The target is a DUF6916 domain-containing protein from a Verrucomicrobiota bacterium, possibly just one domain of it.

Target sequence: MLDLATVRREQFAVCLDQDFEIIFTDGVLPVKLVEAKRWGPDQPPNIRQPFTITFRGESNLRLPQSTYKMRNPNLGEMDIFLVQIAADANSSTFEAVFNTRRSQRNTKKRTPL

Its site combines strands and loops, and faces a 126-residue nanobody that starts as: QVQLVESGGGLVQAGGSLRLSCAASGRPFVLALMGWFRQAQGKEREFVATIRRRDGSTYYTNSVKGRFTISRDDATNTVYLQMNSLKPEDTAIYYCAAALIIISDTYTDPAAMNYWGQGTQVTVSS

Structure prediction before any mutation:
Amino acid sequence: MLDLATVRREQFAVCLDQDFEIIFTDGVLPVKLVEAKRWGPDQPPNIRQPFTITFRGESNLRLPQSTYKMRNPNLGEMDIFLVQIAADANSSTFEAVFNTRRSQRNTKKRTPL
Amino acid sequence: QVQLVESGGGLVQAGGSLRLSCAASGRPFVLALMGWFRQAQGKEREFVATIRRRDGSTYYTNSVKGRFTISRDDATNTVYLQMNSLKPEDTAIYYCAAALIIISDTYTDPAAMNYWGQGTQVTVSS
Repeated sequence: MLDLATVRREQFAVCLDQDFEIIFTDGVLPVKLVEAKRWGPDQPPNIRQPFTITFRGESNLRLPQSTYKMRNPNLGEMDIFLVQIAADANSSTFEAVFNTRRSQRNTKKRTPL
Repeated sequence: QVQLVESGGGLVQAGGSLRLSCAASGRPFVLALMGWFRQAQGKEREFVATIRRRDGSTYYTNSVKGRFTISRDDATNTVYLQMNSLKPEDTAIYYCAAALIIISDTYTDPAAMNYWGQGTQVTVSS
């Protein structure tokens, strides 16, 4: 299972253009990972660089913002907070944002100087 | 993508019966909910009946309970609407609809449907 407190953009970047599924009690919703983008100031190596990931689904999808269970064959299962940021005649677009604060405190022991 | 194709509409006398069919086609898919909505001339589209794939639960608008029966063949992704004791008020275009997922137990909401058929006319003469 992917640990979202420590996950890095590069782990998603190798899955660009791959299919993901959003899992519901009744059914699954296929989406495609289309972007994994850094944001914010550069961080030292031991602090997660903030990033966003973007998923594209079929048109006419409407999802409330929430944490959804998702899966992908290469990353396994994950619970991702998604916000739908667009819906148009061609596609629906969903975004997840990952920041620095959680990964810094929970991922590694600090080395004393 | 999923395509829905309705059949079985037509003209029938009041008190008569019709059976509508809707076949879903496309690449492999699981449709969590399938059903029927209708639109009479000059009116908004209204819920008629839906059926849940997972447990076969059925939902009907009050005006058709006891007269209409929805059923589903999961092997062929086909949904049926048996319409008995038809009334002139049942005259409408009947649309097949389907949803890939069900959120918050929404079984009757047209906004929750991802796919729609083109519709089949049902006309009930008095």

Numbered sequentially along each chain, the site comprises target strand residues Val28, Leu29 and Glu58, and loop residues Phe24 to Gly27 and Leu61 to Pro64. The binder meets it with Ala32 in CDR1, Arg52 and Arg54 in CDR2, and CDR3 residues between Leu100 and Tyr115.

Every structure and binding outcome here comes from prediction, not measurement. Each candidate is compared with the reference, the best design so far. Edited residues are the binder's, and the residues they touch are the target's.

Is leucine in place of Ile103, which grazes Phe24, Arg62, Leu63 and Pro64, tolerated without loss of affinity? Yes, predicted affinity is about unchanged, and the reference stays. Leucine rests on Phe24, and its similar size and greasiness probably make it a fair substitute.

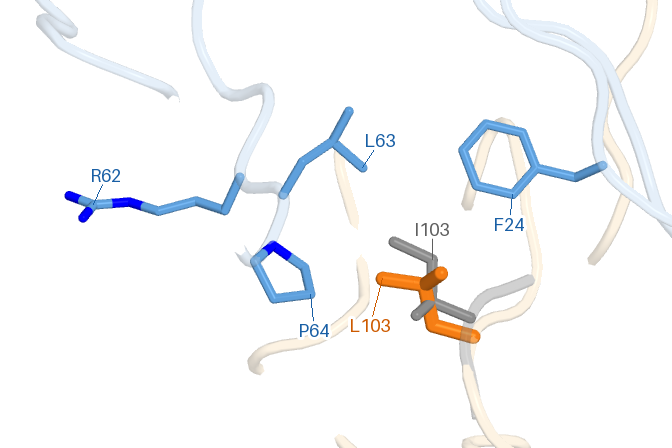
Leucine (orange) in place of Ile103 (gray), with target Phe24, Arg62, Leu63 and Pro64 (blue). These views use one predicted model apiece and draw its polar contacts as dashes; the description keeps to bonds found in a majority of the models.

Does proline in place of Ala32, which sits against Asp26, impair binding? Yes, modelled binding is impaired. Proline still meets Asp26, but binder Ile101 loses Val28, perhaps because the rigid ring shifts neighboring loops.

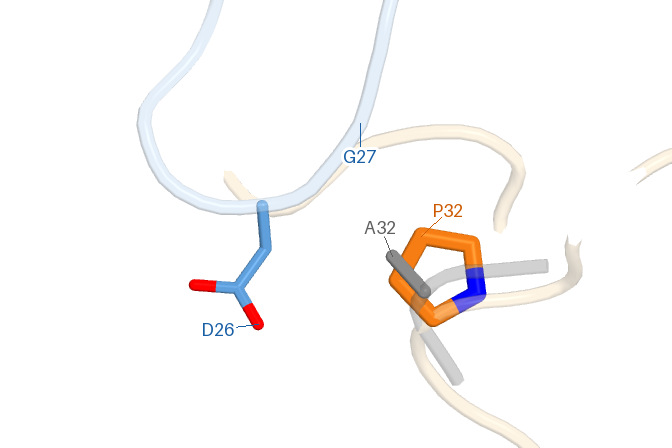
Proline in place of Ala32, with target Asp26 and Gly27.

Ile101 lies against Phe24, Gly27, Val28 and Leu29, while Asp105 has no lasting partner. Are leucine in place of Ile101 and glycine in place of Asp105 expected to enhance or reduce affinity? They are expected to reduce it sharply. No reliable complex emerges; altered side-chain shape or a floppier CDR3 could be responsible.

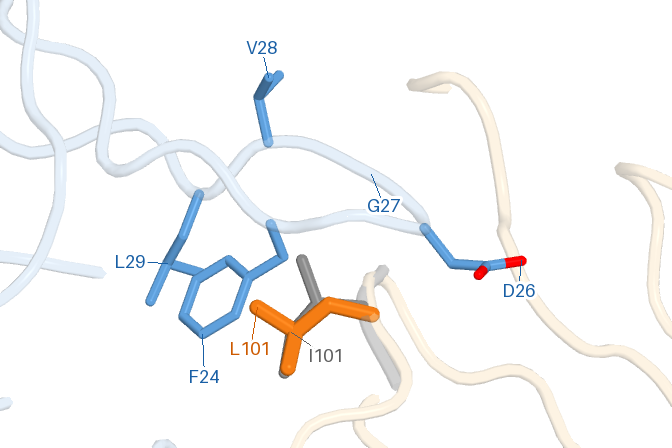
Leucine in place of Ile101, overlaid on the reference pose, with target Phe24 and Leu29.

Arg54 forms a salt bridge with Asp26, and Tyr115 hydrogen-bonds to Glu58. Would leucine in place of Arg54 and arginine in place of Tyr115 help or hurt? They are predicted to hurt. Leu54 touches Asp26 without pairing its charge, and a new salt bridge from Arg115 to Glu58 apparently cannot offset what is lost.

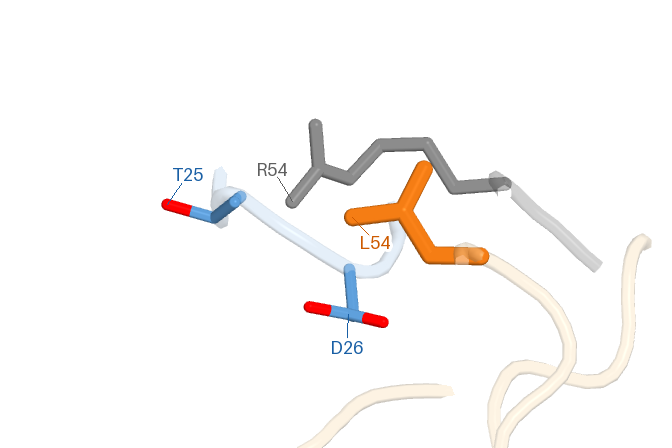
Leucine in place of Arg54, with target Thr25 and Asp26.

Leu100 leans on Leu29, and Ile103 skims the patch around Phe24. Are threonine in place of Leu100 and phenylalanine in place of Ile103 tolerated? No, predicted affinity falls steeply. The binder cannot be placed with confidence, and either edit could be the cause.

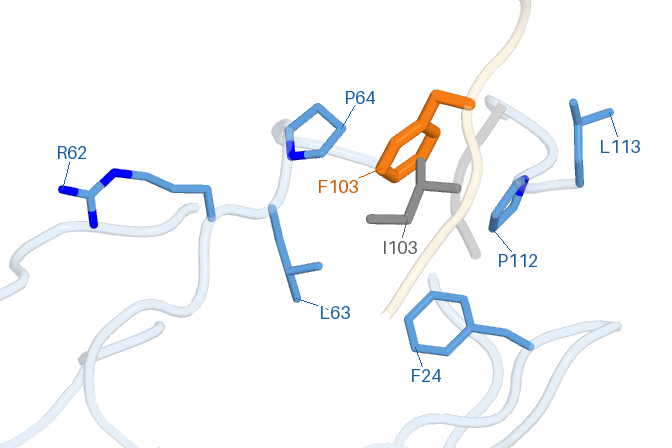
Phenylalanine in place of Ile103, with target Phe24, Pro64, Pro112 and Leu113.

Does phenylalanine in place of Ile103 alone, at that lightly touched patch, impair binding? Yes, computed binding is severely impaired. Again no dependable pose appears, so this edit suffices for the loss, possibly because its flat ring fits poorly.

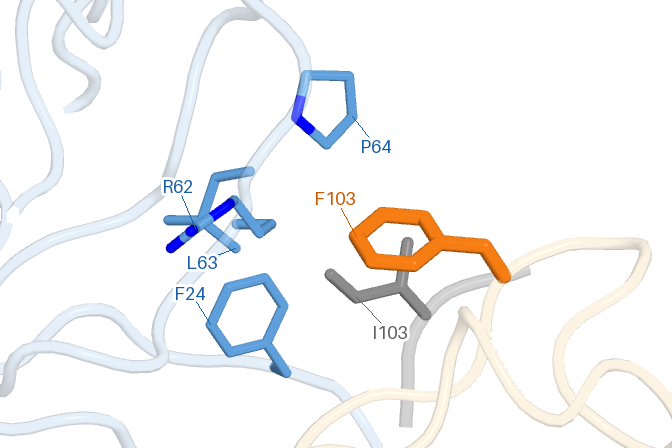
Phenylalanine in place of Ile103, with target Phe24, Arg62, Leu63 and Pro64.

Are serine in place of Ile101, which spans Phe24 and Leu29, and methionine in place of Tyr115, the partner of Glu58, expected to enhance or reduce affinity? A large reduction is expected. The pose is uncertain, but serine offers little nonpolar surface and methionine lacks tyrosine's hydroxyl, so both may contribute.

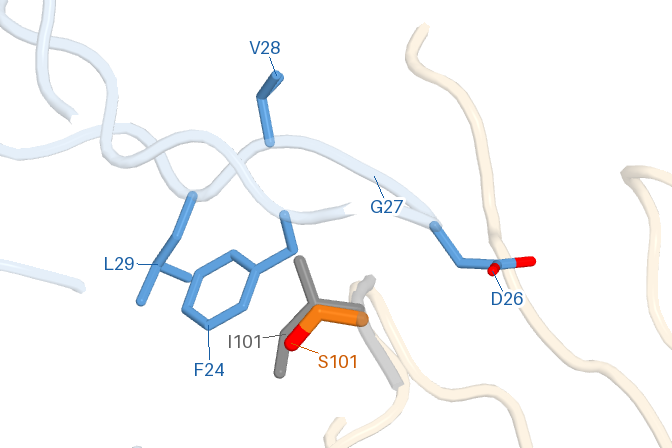
Serine in place of Ile101, overlaid on the reference pose, with target Phe24 and Leu29.

Would asparagine in place of Arg52 and histidine in place of Arg54, where both arginines form salt bridges with Asp26, help or hurt? They hurt badly in the prediction. No convincing arrangement results, plausibly because two shorter, largely neutral side chains leave the aspartate's charge unanswered.

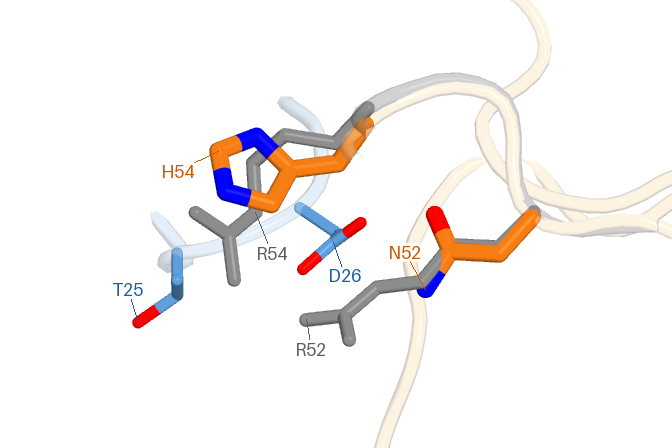
Asparagine and histidine in place of Arg52 and Arg54, overlaid on the reference pose, with target Thr25 and Asp26.

Is tryptophan in place of Ile103, which only brushes Phe24, Arg62, Leu63 and Pro64, tolerated? No, predicted affinity drops. Tryptophan presses against these residues and hydrogen-bonds to the Arg62 backbone, so the contacts do not explain the loss.

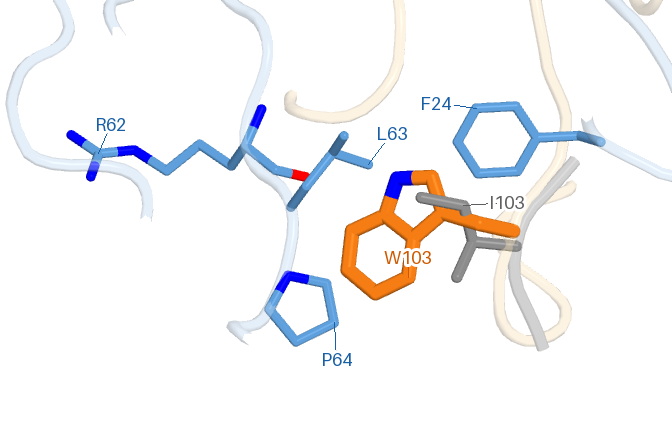
Tryptophan in place of Ile103, with target Phe24, Arg62, Leu63 and Pro64.

Arg52 pairs with Asp26, while Asn114 scarcely reaches Asn60 and Leu61. Do lysine in place of Arg52 and leucine in place of Asn114 impair binding? Yes, modelled binding weakens. Lysine keeps the salt bridge and leucine settles on Leu61, leaving the cause unclear.

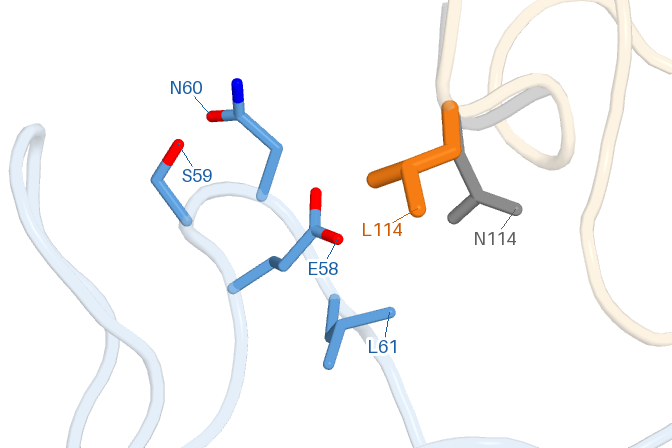
Leucine in place of Asn114, with target Asn60 and Leu61.

Are serine in place of Arg52, the partner of Asp26, and threonine in place of Ile101, which covers Phe24 and Leu29, expected to enhance or reduce affinity? They are expected to reduce it greatly. The binder finds no clear position, perhaps because it gives up both charge and hydrophobic surface.

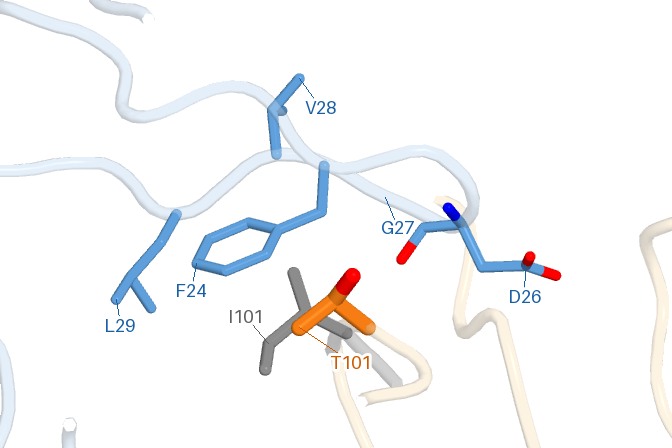
Threonine in place of Ile101, overlaid on the reference pose, with target Phe24 and Leu29.

Would phenylalanine in place of Ile101, which contacts Phe24, Gly27, Val28 and Leu29, help or hurt? It is predicted to help, and this candidate becomes the reference. The ring trades Val28 for Leu63 and keeps the other contacts, probably bridging the site's two hydrophobic stretches better than isoleucine can.

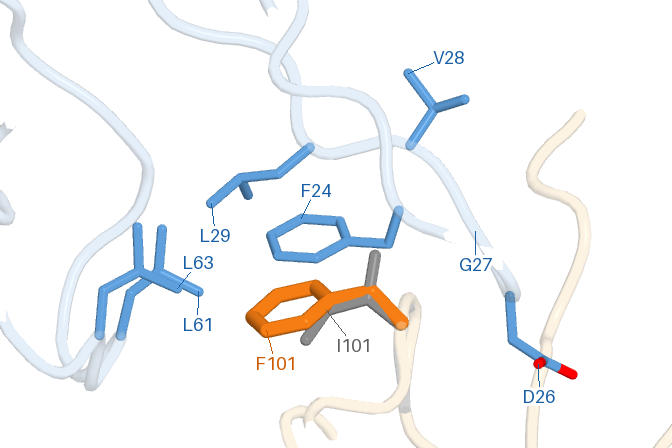
Phenylalanine in place of Ile101, with target Phe24, Leu29 and Leu63.

Is glutamate in place of Phe101, which nestles among Phe24, Gly27, Leu29 and Leu63, tolerated? No, computed affinity plunges. No trustworthy pose remains, likely because a negative charge is costly to bury among hydrophobic residues near target Asp26.

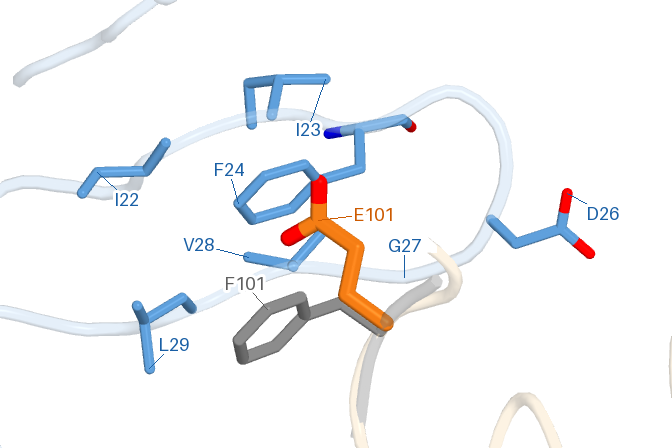
Glutamate in place of Phe101, overlaid on the reference pose, with target Phe24, Asp26 and Leu29.

Phe101 occupies that same hydrophobic patch, and Asn114 grazes Leu61. Do tyrosine in place of Phe101 and glutamine in place of Asn114 impair binding? No, they improve predicted binding, and both enter the reference. Tyrosine keeps Phe24, Gly27 and Leu29, loses Leu63 and hydrogen-bonds to the Arg62 backbone, while the longer glutamine rests on Leu61. Either gain may outweigh the accompanying loss of binder Arg54's salt bridge to Asp26.

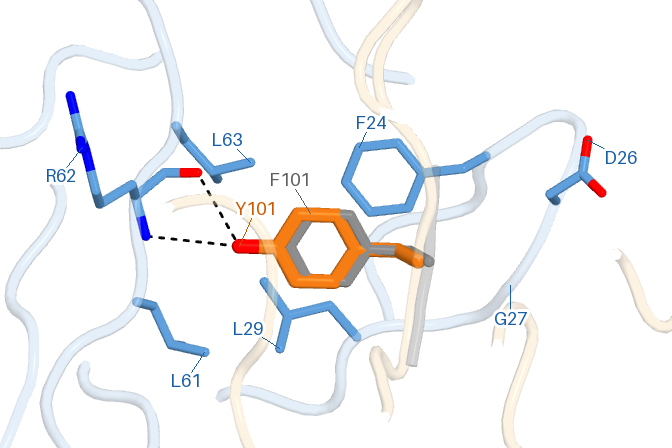
Tyrosine in place of Phe101, with target Phe24, Leu29 and Arg62.

Tyr101 holds those contacts, and Ile103 now lies against Phe24, Leu63 and Pro64. Are arginine in place of Tyr101 and leucine in place of Ile103 expected to enhance or reduce affinity? A steep reduction is expected, with no reliable pose. Since leucine is tolerated in the starting design, a charge on the hydrophobic patch is the likelier cause, though untested alone.

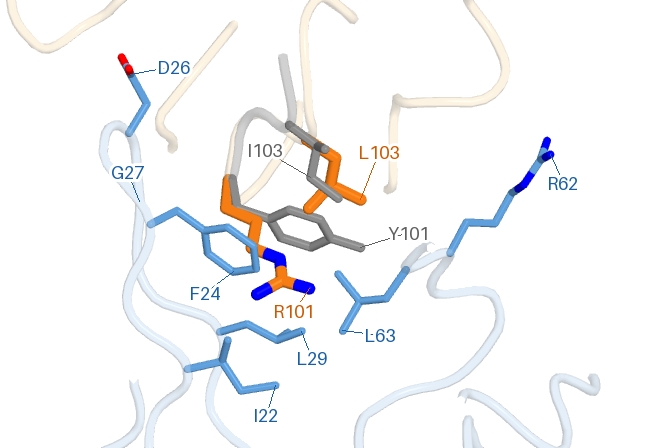
Arginine and leucine in place of Tyr101 and Ile103, overlaid on the reference pose, with target Phe24, Leu29 and Leu63.

Would histidine in place of Tyr115, which both leans on and hydrogen-bonds to Glu58, help or hurt? It is predicted to hurt. Histidine keeps the hydrogen bond but loses the packing, suggesting that tyrosine's larger ring matters too.

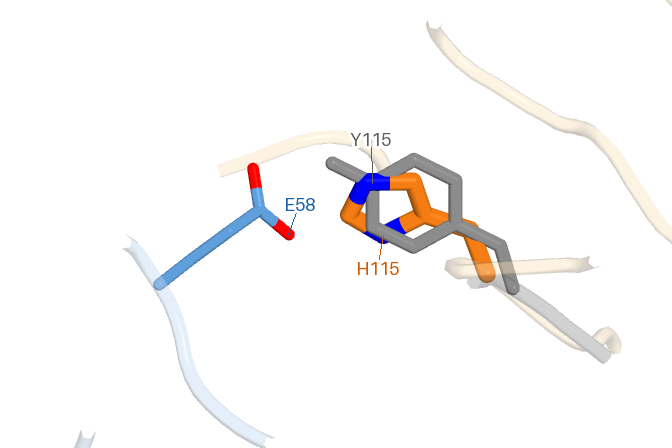
Histidine in place of Tyr115, with target Glu58.

Is tyrosine in place of Ile103, which sits on Phe24, Leu63 and Pro64, tolerated? No, modelled affinity falls sharply. Tyrosine keeps Phe24 and Pro64 but misses Leu63, and binder Tyr115 stops leaning on Glu58. An aromatic ring here may disturb how CDR3 sits.

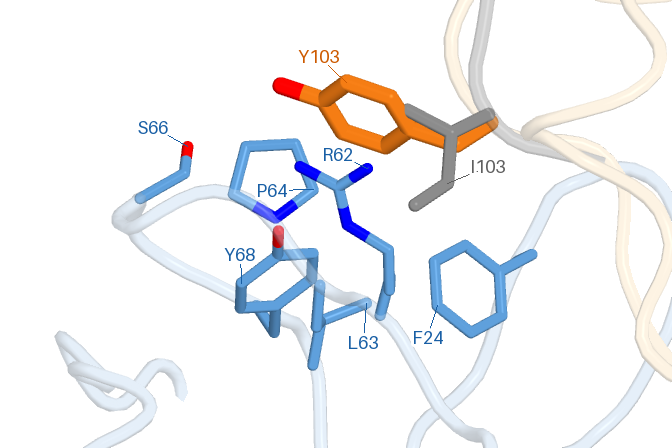
Tyrosine in place of Ile103, with target Phe24, Leu63 and Pro64.

Arg54 rests against Thr25 and Asp26, and Tyr115 holds Glu58. Do lysine in place of Arg54 and proline in place of Tyr115 impair binding? Yes, predicted binding suffers heavily. Lysine still touches Asp26 and hydrogen-bonds to the Thr25 backbone, but proline has no stable partner and binder Ile103 loses Leu63. Proline may distort CDR3, though the two edits cannot be separated.

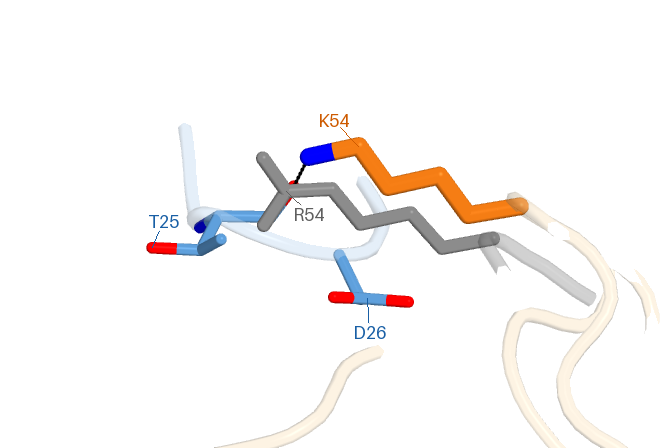
Lysine in place of Arg54, with target Thr25 and Asp26.

Are leucine in place of Arg52, which pairs with Asp26, and glutamine in place of Tyr115, which bonds to Glu58, expected to enhance or reduce affinity? They are expected to reduce it greatly. Leucine merely touches Asp26, and glutamine makes no lasting contact. Binder Arg54 regains its salt bridge and binder Phe29 reaches Glu58, apparently too little to replace the lost polar bonds.

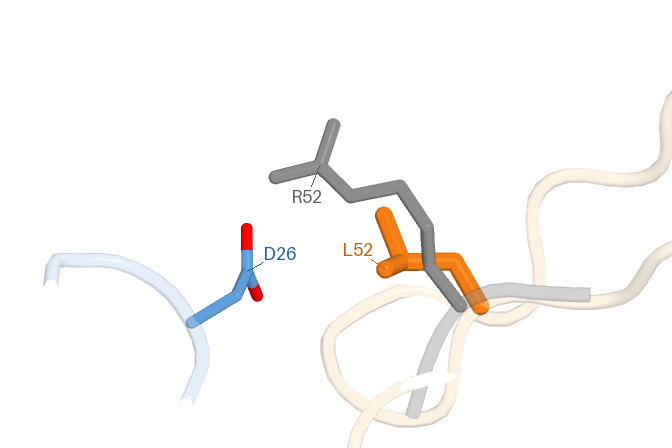
Leucine in place of Arg52, with target Asp26.

The best design overall carries tyrosine in place of Ile101 and glutamine in place of Asn114. It is predicted to bind far better than the start, with moderate confidence in its modelled interface.

Final sequence: QVQLVESGGGLVQAGGSLRLSCAASGRPFVLALMGWFRQAQGKEREFVATIRRRDGSTYYTNSVKGRFTISRDDATNTVYLQMNSLKPEDTAIYYCAAALYIISDTYTDPAAMQYWGQGTQVTVSS

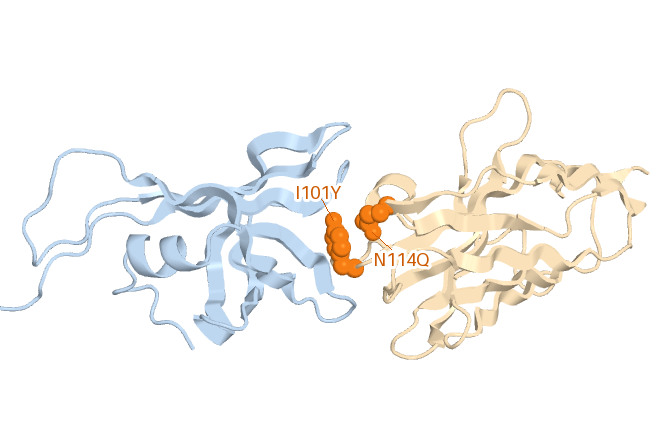
The final complex, with the target pale blue, the binder pale orange and side chains that differ from the start as orange spheres.

What does this target want from a binder? The predictions favor an aromatic ring at binder position 101, lying over target Phe24, Gly27 and Leu29. Phenylalanine helps alone, and tyrosine, which reaches the target's Arg62 backbone, does better still when paired with glutamine at 114. They favor an aliphatic side chain such as isoleucine at 103, and tyrosine at 115 against target Glu58. Around target Asp26, they favor keeping binder Ala32, Arg52 and Arg54, although the arginines are never edited singly; binder Ile102, never edited, adds a backbone hydrogen bond there.

The predictions disfavor aromatic rings at 103, proline at 32, histidine at 115 and glutamate at 101. Arginine or small polar residues at 101 also look unsuitable, though that evidence comes only from paired edits.